Client: How does a binder grip a surface where greasy side chains and exposed backbone, which needs hydrogen-bond partners, lie beside charged residues? That is the problem on this bacterial antibiotic biosynthesis monooxygenase.

The target sequence is: MFAVIARFPAARDHQDAFNQSLQKSLEITRQQPGLVAYQVLAPRPSTPTRVCLMLWRRREDFQTFVKSEASQRAHADVRPEHFDETPVLEQLDVLETWHAEAEAAT

The starting minibinder is: SEEEERELAARYFWEVILVGSEFQNSPDDPEEAREYFRRLVRLMKKIRRRVSPELYLRLKRFAAGFFKDDRDYSPEEFEEELER

Predicted starting complex, target first:
Amino acid sequence: MFAVIARFPAARDHQDAFNQSLQKSLEITRQQPGLVAYQVLAPRPSTPTRVCLMLWRRREDFQTFVKSEASQRAHADVRPEHFDETPVLEQLDVLETWHAEAEAAT
Amino acid sequence: SEEEERELAARYFWEVILVGSEFQNSPDDPEEAREYFRRLVRLMKKIRRRVSPELYLRLKRFAAGFFKDDRDYSPEEFEEELER
Repeated sequence: MFAVIARFPAARDHQDAFNQSLQKSLEITRQQPGLVAYQVLAPRPSTPTRVCLMLWRRREDFQTFVKSEASQRAHADVRPEHFDETPVLEQLDVLETWHAEAEAAT
Repeated sequence: SEEEERELAARYFWEVILVGSEFQNSPDDPEEAREYFRRLVRLMKKIRRRVSPELYLRLKRFAAGFFKDDRDYSPEEFEEELER
């Protein structure tokens, strides 16, 4: 498995536009082959910054996505003015996964 | 047109983020790190020719952000390479 941590330092005066672009990008991204899960995180203390933790089955699935037309559509509304600092996509190999067993819905 | 400039801004901005992030994630091999650095420099030179000076400077500032904590390359070295 392969993980991506995407940090988006959204500007306060553009946070609504950024949040809309993020939702559009996630709607497309969650349909891509090999995406296993994602989480959208907000910092503590609260700022407009958003962090996306994305889990891919394989690094190759992520690499195929970022080169695809689907990725271009997913990020078509992303603007430089949305951010105070440079967004960064950190790539990580997953060494261990553990999940507490969820209580089964009856 | 203004619409075309907005589309270029989004496309190039995302490309800067992708290429710059690859540079930060691939430094184990010095030759590999140099290849990604050259790709980012080439991208910025392409952008310079295709967008307004204002948009270029804005995207260059974001690109320079990838070097603020890097041991092998500095923002100043990046700027120098852009001017060669």

Consultant: The binder sets helices 1 and 3 against a patch of target helix, loop and strand. All structures and outcomes here are computed, and none has been tested experimentally. Each step makes substitutions in the parent sequence, meaning the best binder so far.

Client: Binder Trp14, in helix 1, rests against target Phe8, His75 and Leu89 and hydrogen-bonds to that histidine. What does Trp14Ser do?

Consultant: It is predicted to be very harmful. The binder no longer settles into a reliable position, probably because serine is too small and polar to replace the indole ring on this hydrophobic patch.

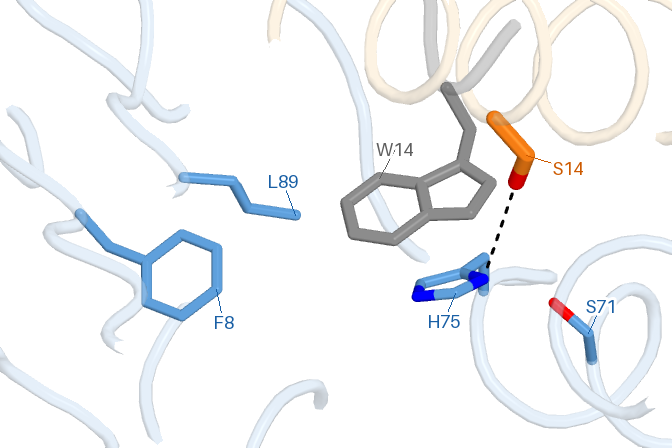
Trp14Ser near target Phe8, Ser71, His75 and Leu89, with the old side chain gray, the new one orange and target residues blue. These views use one predicted model apiece and draw its polar contacts as dashes; the discussion ignores those that don't recur across predictions.

Client: And Ala10Tyr? That helix 1 alanine only grazes target His75, Ala76, Val78 and Arg79.

Consultant: The modelled interface deteriorates sharply. Tyrosine lies along target Ala76 through Arg79 and hydrogen-bonds to the arginine, while binder Leu59 loses target Pro80. The bulky ring may shift the binder's seating despite adding contacts.

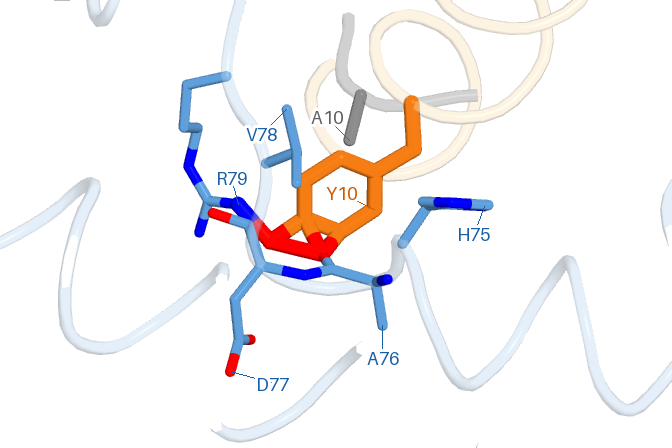
Ala10Tyr beside target His75 through Arg79.

Client: Take Glu22Arg with Phe66Ala. The helix 1 glutamate hydrogen-bonds to target Gln91, and the helix 3 phenylalanine leans on target Thr86.

Consultant: Together they are predicted to be very harmful. The new arginine sits near target Arg59, and the alanine has no lasting contact. Charge repulsion, lost packing or both could be responsible.

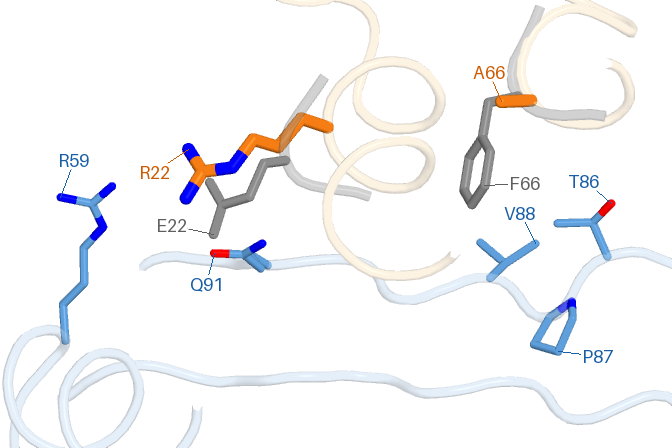
Glu22Arg and Phe66Ala with target Arg59, Thr86 and Gln91.

Client: What about Ala9Glu with Gln24His? In helix 1, the alanine just brushes target Arg79, and the glutamine target Val88.

Consultant: The modelled interface improves, and this becomes the parent sequence. Glutamate meets target Pro80, though near the like charge of target Glu81, and histidine packs against target Val88. The added packing may outweigh the loss of hydrogen bonds to target Gln91 and of binder Leu59's contact, but neither substitution can be credited alone.

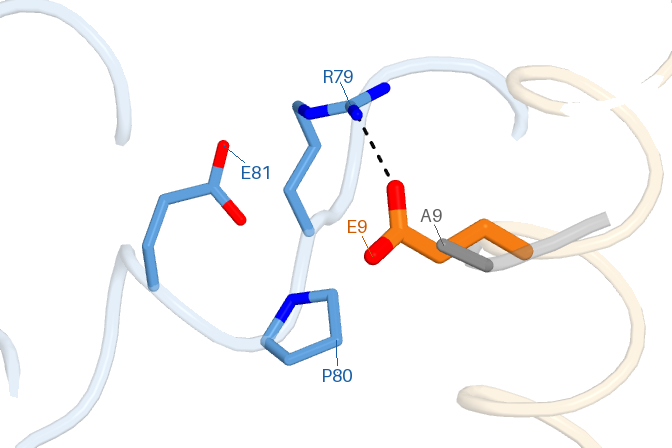
Ala9Glu near target Arg79, Pro80 and Glu81.

Client: Binder Ala10 now touches target Ala76, and binder Phe66 still touches target Thr86. How do Ala10Arg and Phe66Tyr fare?

Consultant: This step is predicted to be harmful. Both contacts persist, and tyrosine hydrogen-bonds to the backbone of target Pro87. However, binder Trp14 loses its bond to target His75, and binder Phe62 leaves target Glu85, suggesting that the larger side chains disturb their neighbours.

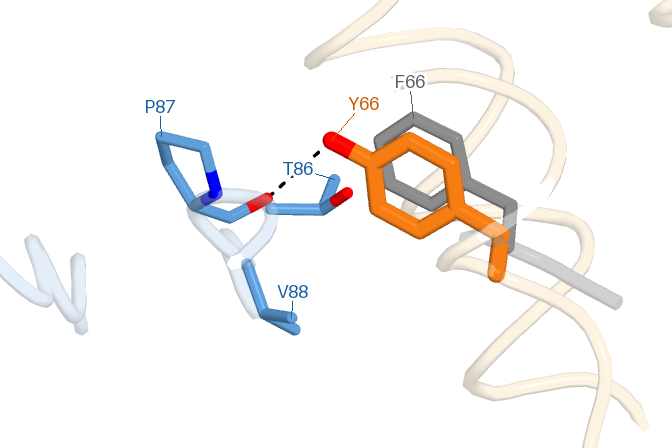
Phe66Tyr with target Thr86, Pro87 and Val88.

Client: Consider Ser21Arg with Glu22Gln, in helix 1. The serine touches target Leu89 and hydrogen-bonds to its backbone, while the glutamate now hardly reaches target Gln91.

Consultant: The modelled interface deteriorates severely, leaving the binder without a dependable placement. Arginine may not fit where serine approaches the strand so closely, although the glutamine could contribute.

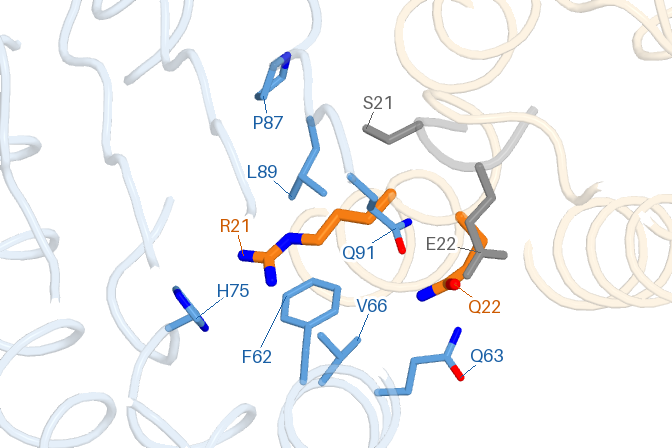
Ser21Arg and Glu22Gln amid target Val66, His75, Pro87, Leu89 and Gln91.

Client: In helix 3, binder Phe62 covers target Pro80, Glu85 and Thr86, and its backbone hydrogen-bonds to that threonine. What happens with Phe62His?

Consultant: It is predicted to be harmless, with no gain, so the parent sequence stays. Histidine keeps the backbone bond and the packing on target Pro80 and Thr86, and adds hydrogen bonds to the proline's backbone and the threonine. These polar contacts plausibly compensate for a smaller, less greasy ring.

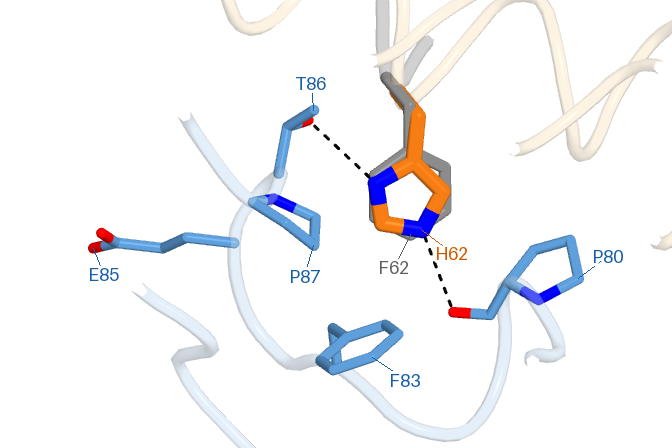
Phe62His against target Pro80, Glu85 and Thr86.

Client: And Phe66Trp, where the binder's phenylalanine rests on target Thr86?

Consultant: That is predicted to be strongly harmful. Tryptophan touches the same threonine, and binder Glu22 regains its bond to target Gln91, so the contacts don't explain the result. The larger ring may simply fit poorly.

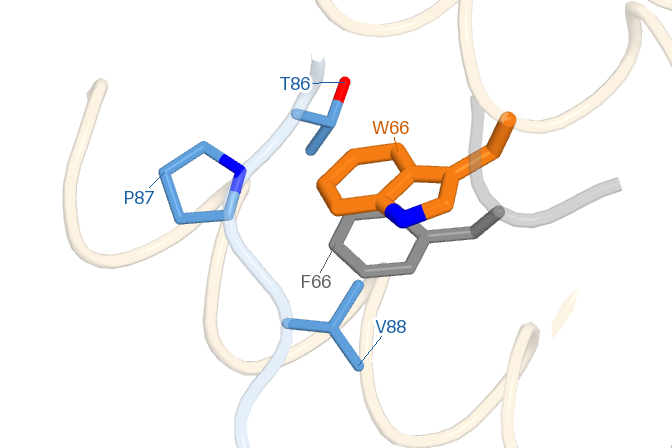
Phe66Trp beside target Thr86, Pro87 and Val88.

Client: Suppose Ala10Pro accompanies Phe62His. The alanine contacts target Ala76, and the phenylalanine target Pro80, Glu85 and Thr86.

Consultant: The modelled interface holds level, and neither is kept. Proline stays on target Ala76, while histidine repeats its hydrogen bonds and also touches target Phe83. Proline often strains a helix, but its compactness may suit this close approach.

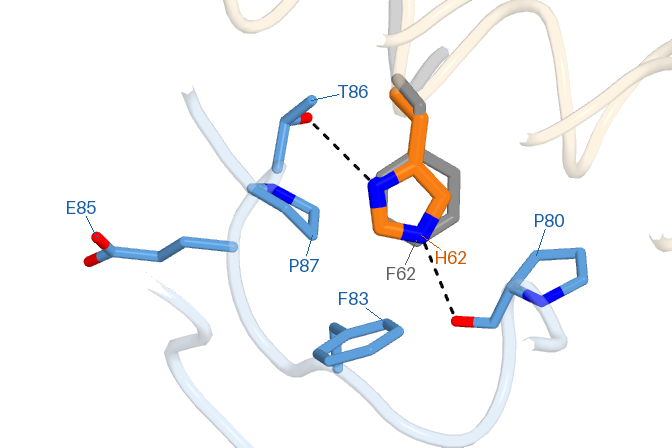
Phe62His with target Pro80, Phe83 and Thr86.

Client: What of Ile17Leu with Leu59Val? The helix 1 isoleucine sits on target Pro87, and the helix 3 leucine skims target Pro80.

Consultant: The pair is predicted to be very harmful. The new leucine reaches target Pro87 and Leu89, while valine makes no steady contact. Binder Phe13 loses target Pro87, and binder Trp14 loses target Leu89 and its bond to target His75. Leucine's different branching may displace these aromatic neighbours, though the valine's share is unknown.

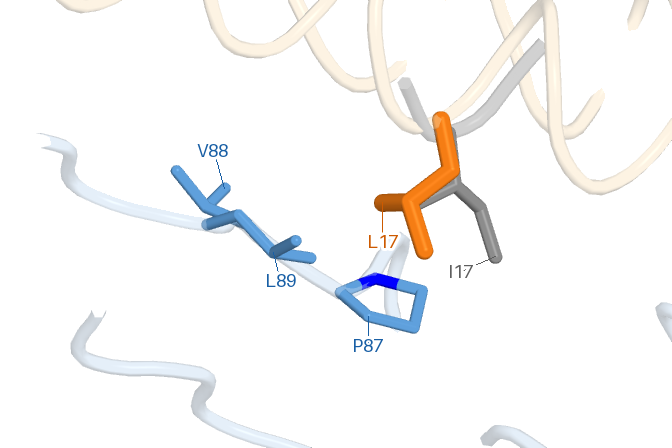
Ile17Leu near target Pro87, Val88 and Leu89.

Client: Binder Arg58, in helix 3, has no stable target contact in the parent sequence. How does Arg58Leu turn out?

Consultant: The modelled interface improves, so Arg58Leu joins Ala9Glu and Gln24His in the parent sequence. Leucine settles against target Pro80, whose nonpolar ring probably suits it better than a flexible, charged arginine.

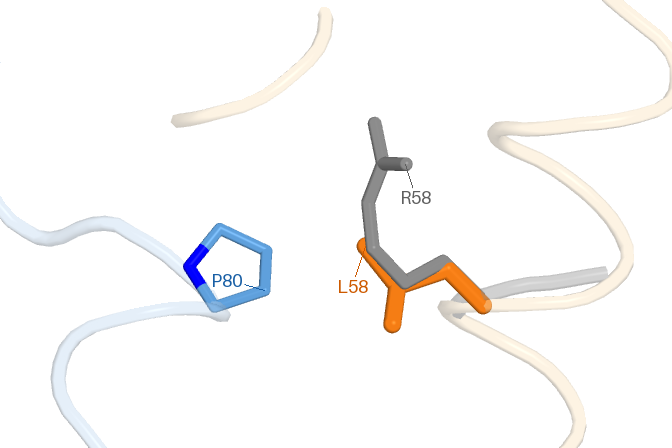
Arg58Leu beside target Pro80.

Client: Binder Arg6, in helix 1, lies against target Arg79 despite their like charges, and its backbone hydrogen-bonds to it. Does Arg6Glu matter?

Consultant: It is predicted to be harmless and is not carried forward. Glutamate scarcely touches target Arg79, so relief from repulsion may be cancelled by the lost packing and hydrogen bond.

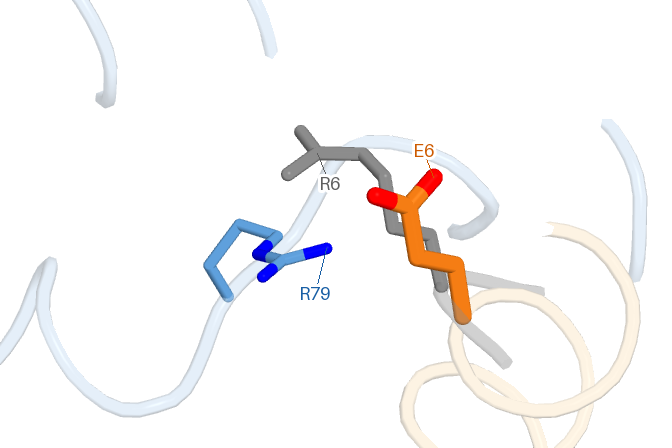
Arg6Glu near target Arg79.

Client: How about Ala10Pro with Asp69Tyr? The alanine meets target Ala76, while the aspartate sits in a loop without a regular target partner.

Consultant: The modelled interface is about as good as before, and the parent sequence stands. Proline touches target Ala76 and Arg79, and tyrosine finds no partner. A compact residue again seems acceptable at binder position 10.

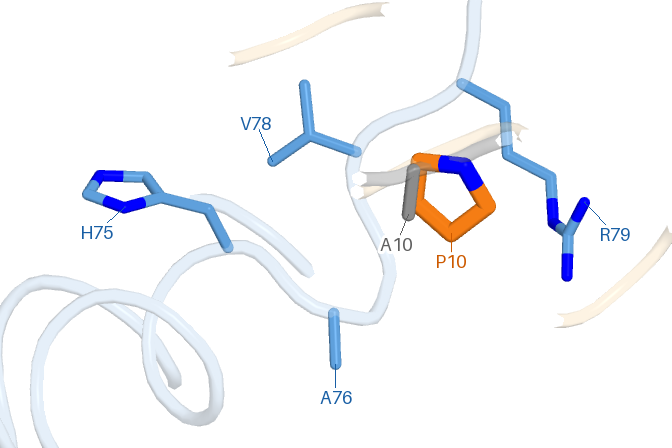
Ala10Pro with target His75, Ala76, Val78 and Arg79.

Client: And Phe62His with Gly65Ala? The phenylalanine now spans target Pro80, Glu85, Thr86 and Pro87, and the helix 3 glycine grazes target Thr86.

Consultant: They are predicted to be harmless, but neither is retained. Histidine hydrogen-bonds to target Pro80 and Thr86, while binder Glu9 leaves that proline. Alanine still only grazes the threonine, so its methyl group probably adds little.

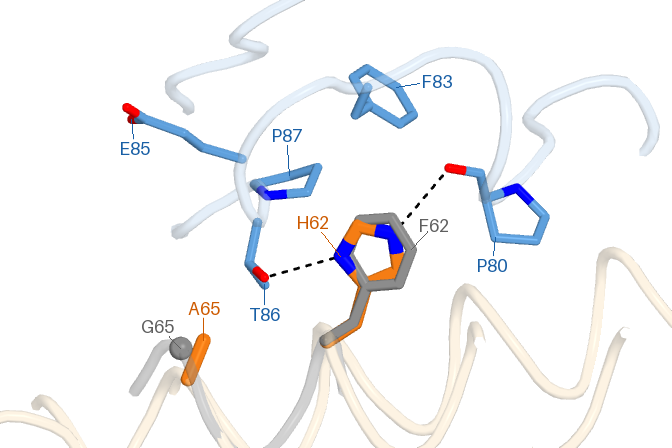
Phe62His and Gly65Ala near target Pro80, Glu85, Thr86 and Pro87.

Client: What does Ile17Ala do to the binder, given that isoleucine's contact with target Pro87?

Consultant: The modelled interface deteriorates greatly. Alanine hardly reaches target Thr86 and Pro87, and binder Arg6 loses its backbone bond to target Arg79. Shortening the side chain likely leaves a gap in the hydrophobic packing.

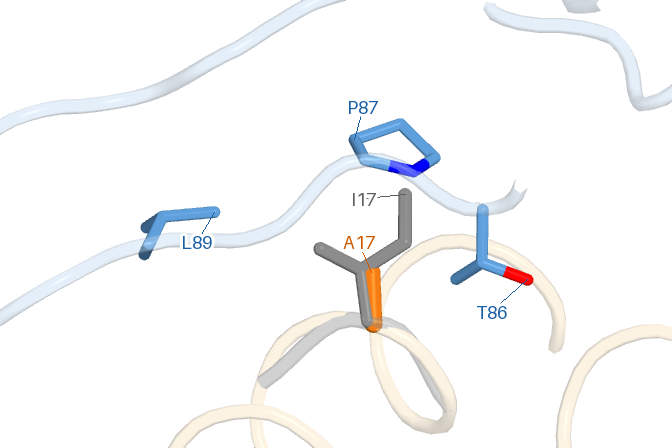
Ile17Ala beside target Thr86, Pro87 and Leu89.

Client: Consider Glu9Tyr with Ser21Trp. The glutamate now forms a salt bridge with target Arg79 and touches target Pro80; the serine bonds to the backbone of target Leu89.

Consultant: This step is predicted to be very harmful. Tyrosine keeps the proline contact without the salt bridge. Tryptophan contacts target Phe8, Val88 and Leu89, replacing serine's bond with bonds to target Pro87 and Gln91. Binder Arg6 and Ala10 lose contacts, so the added bulk may lever helix 1 out of place, though either substitution could be responsible.

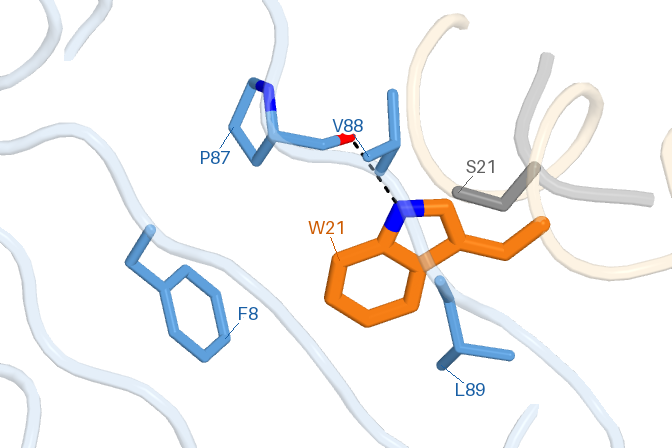
Ser21Trp, with the old binder laid onto the new pose, near target Phe8, Pro87, Val88 and Leu89.

Client: What if Ile17Glu replaces the isoleucine resting on target Pro87?

Consultant: The modelled interface deteriorates steeply. Glutamate still touches the proline, but binder Arg6 loses its backbone bond to target Arg79. Placing a carboxylate in nonpolar surroundings is probably costly, because it must shed water without a compensating partner.

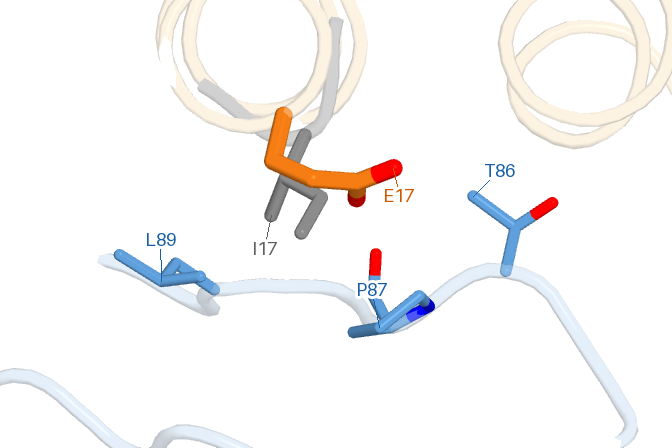
Ile17Glu with target Thr86, Pro87 and Leu89.

Client: And Phe62His with Glu77Arg? The phenylalanine lies across target Pro80, Glu85, Thr86 and Pro87, while the helix 4 glutamate has no persistent target contact.

Consultant: The combination is predicted to be harmless, leaving the parent sequence unchanged. Histidine again hydrogen-bonds to target Pro80 and Thr86, apparently an even trade for lost packing, and arginine doesn't engage the target.

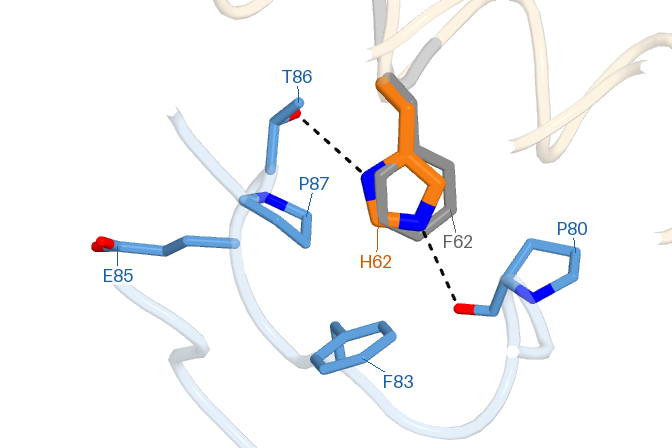
Phe62His among target Pro80, Phe83, Glu85, Thr86 and Pro87.

Client: Which design comes out best overall?

Consultant: The one carrying Ala9Glu, Gln24His and Arg58Leu, whose interface is confidently predicted and improves on the start: SEEEERELEARYFWEVILVGSEFHNSPDDPEEAREYFRRLVRLMKKIRRRVSPELYLLLKRFAAGFFKDDRDYSPEEFEEELER

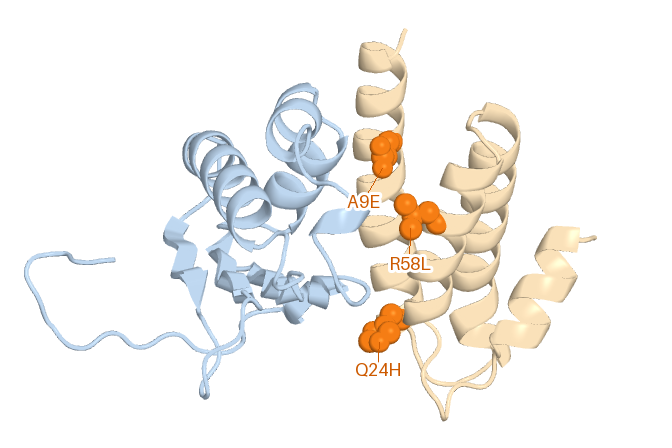
The final complex, with the target pale blue, the binder pale orange and side chains that differ from the start as orange spheres.

Client: So what does this target want from a binder?

Consultant: The predictions favor a hydrophobic centre on helix 1: binder Trp14 against target Phe8, His75 and Leu89, and binder Ile17 on target Pro87. Binder Phe13 and Leu18 extend that surface, though neither is varied here. Alongside, binder Ser21 and Asn25 offer small polar groups to the backbone of target Leu89.

On helix 3, they favor nonpolar Leu58 against target Pro80, phenylalanine or histidine at binder position 62, and phenylalanine at 66. Binder Glu9 and His24 are favored as a pair, reaching target Arg79, Pro80 and Val88.

They argue against shrinking binder Trp14, shortening or charging binder Ile17, and putting tryptophan at 66. Binder position 10 fares best when compact, and so probably does 21, although that evidence comes from paired substitutions. At these close approaches, extra contacts from a bulky side chain do not make a better modelled interface.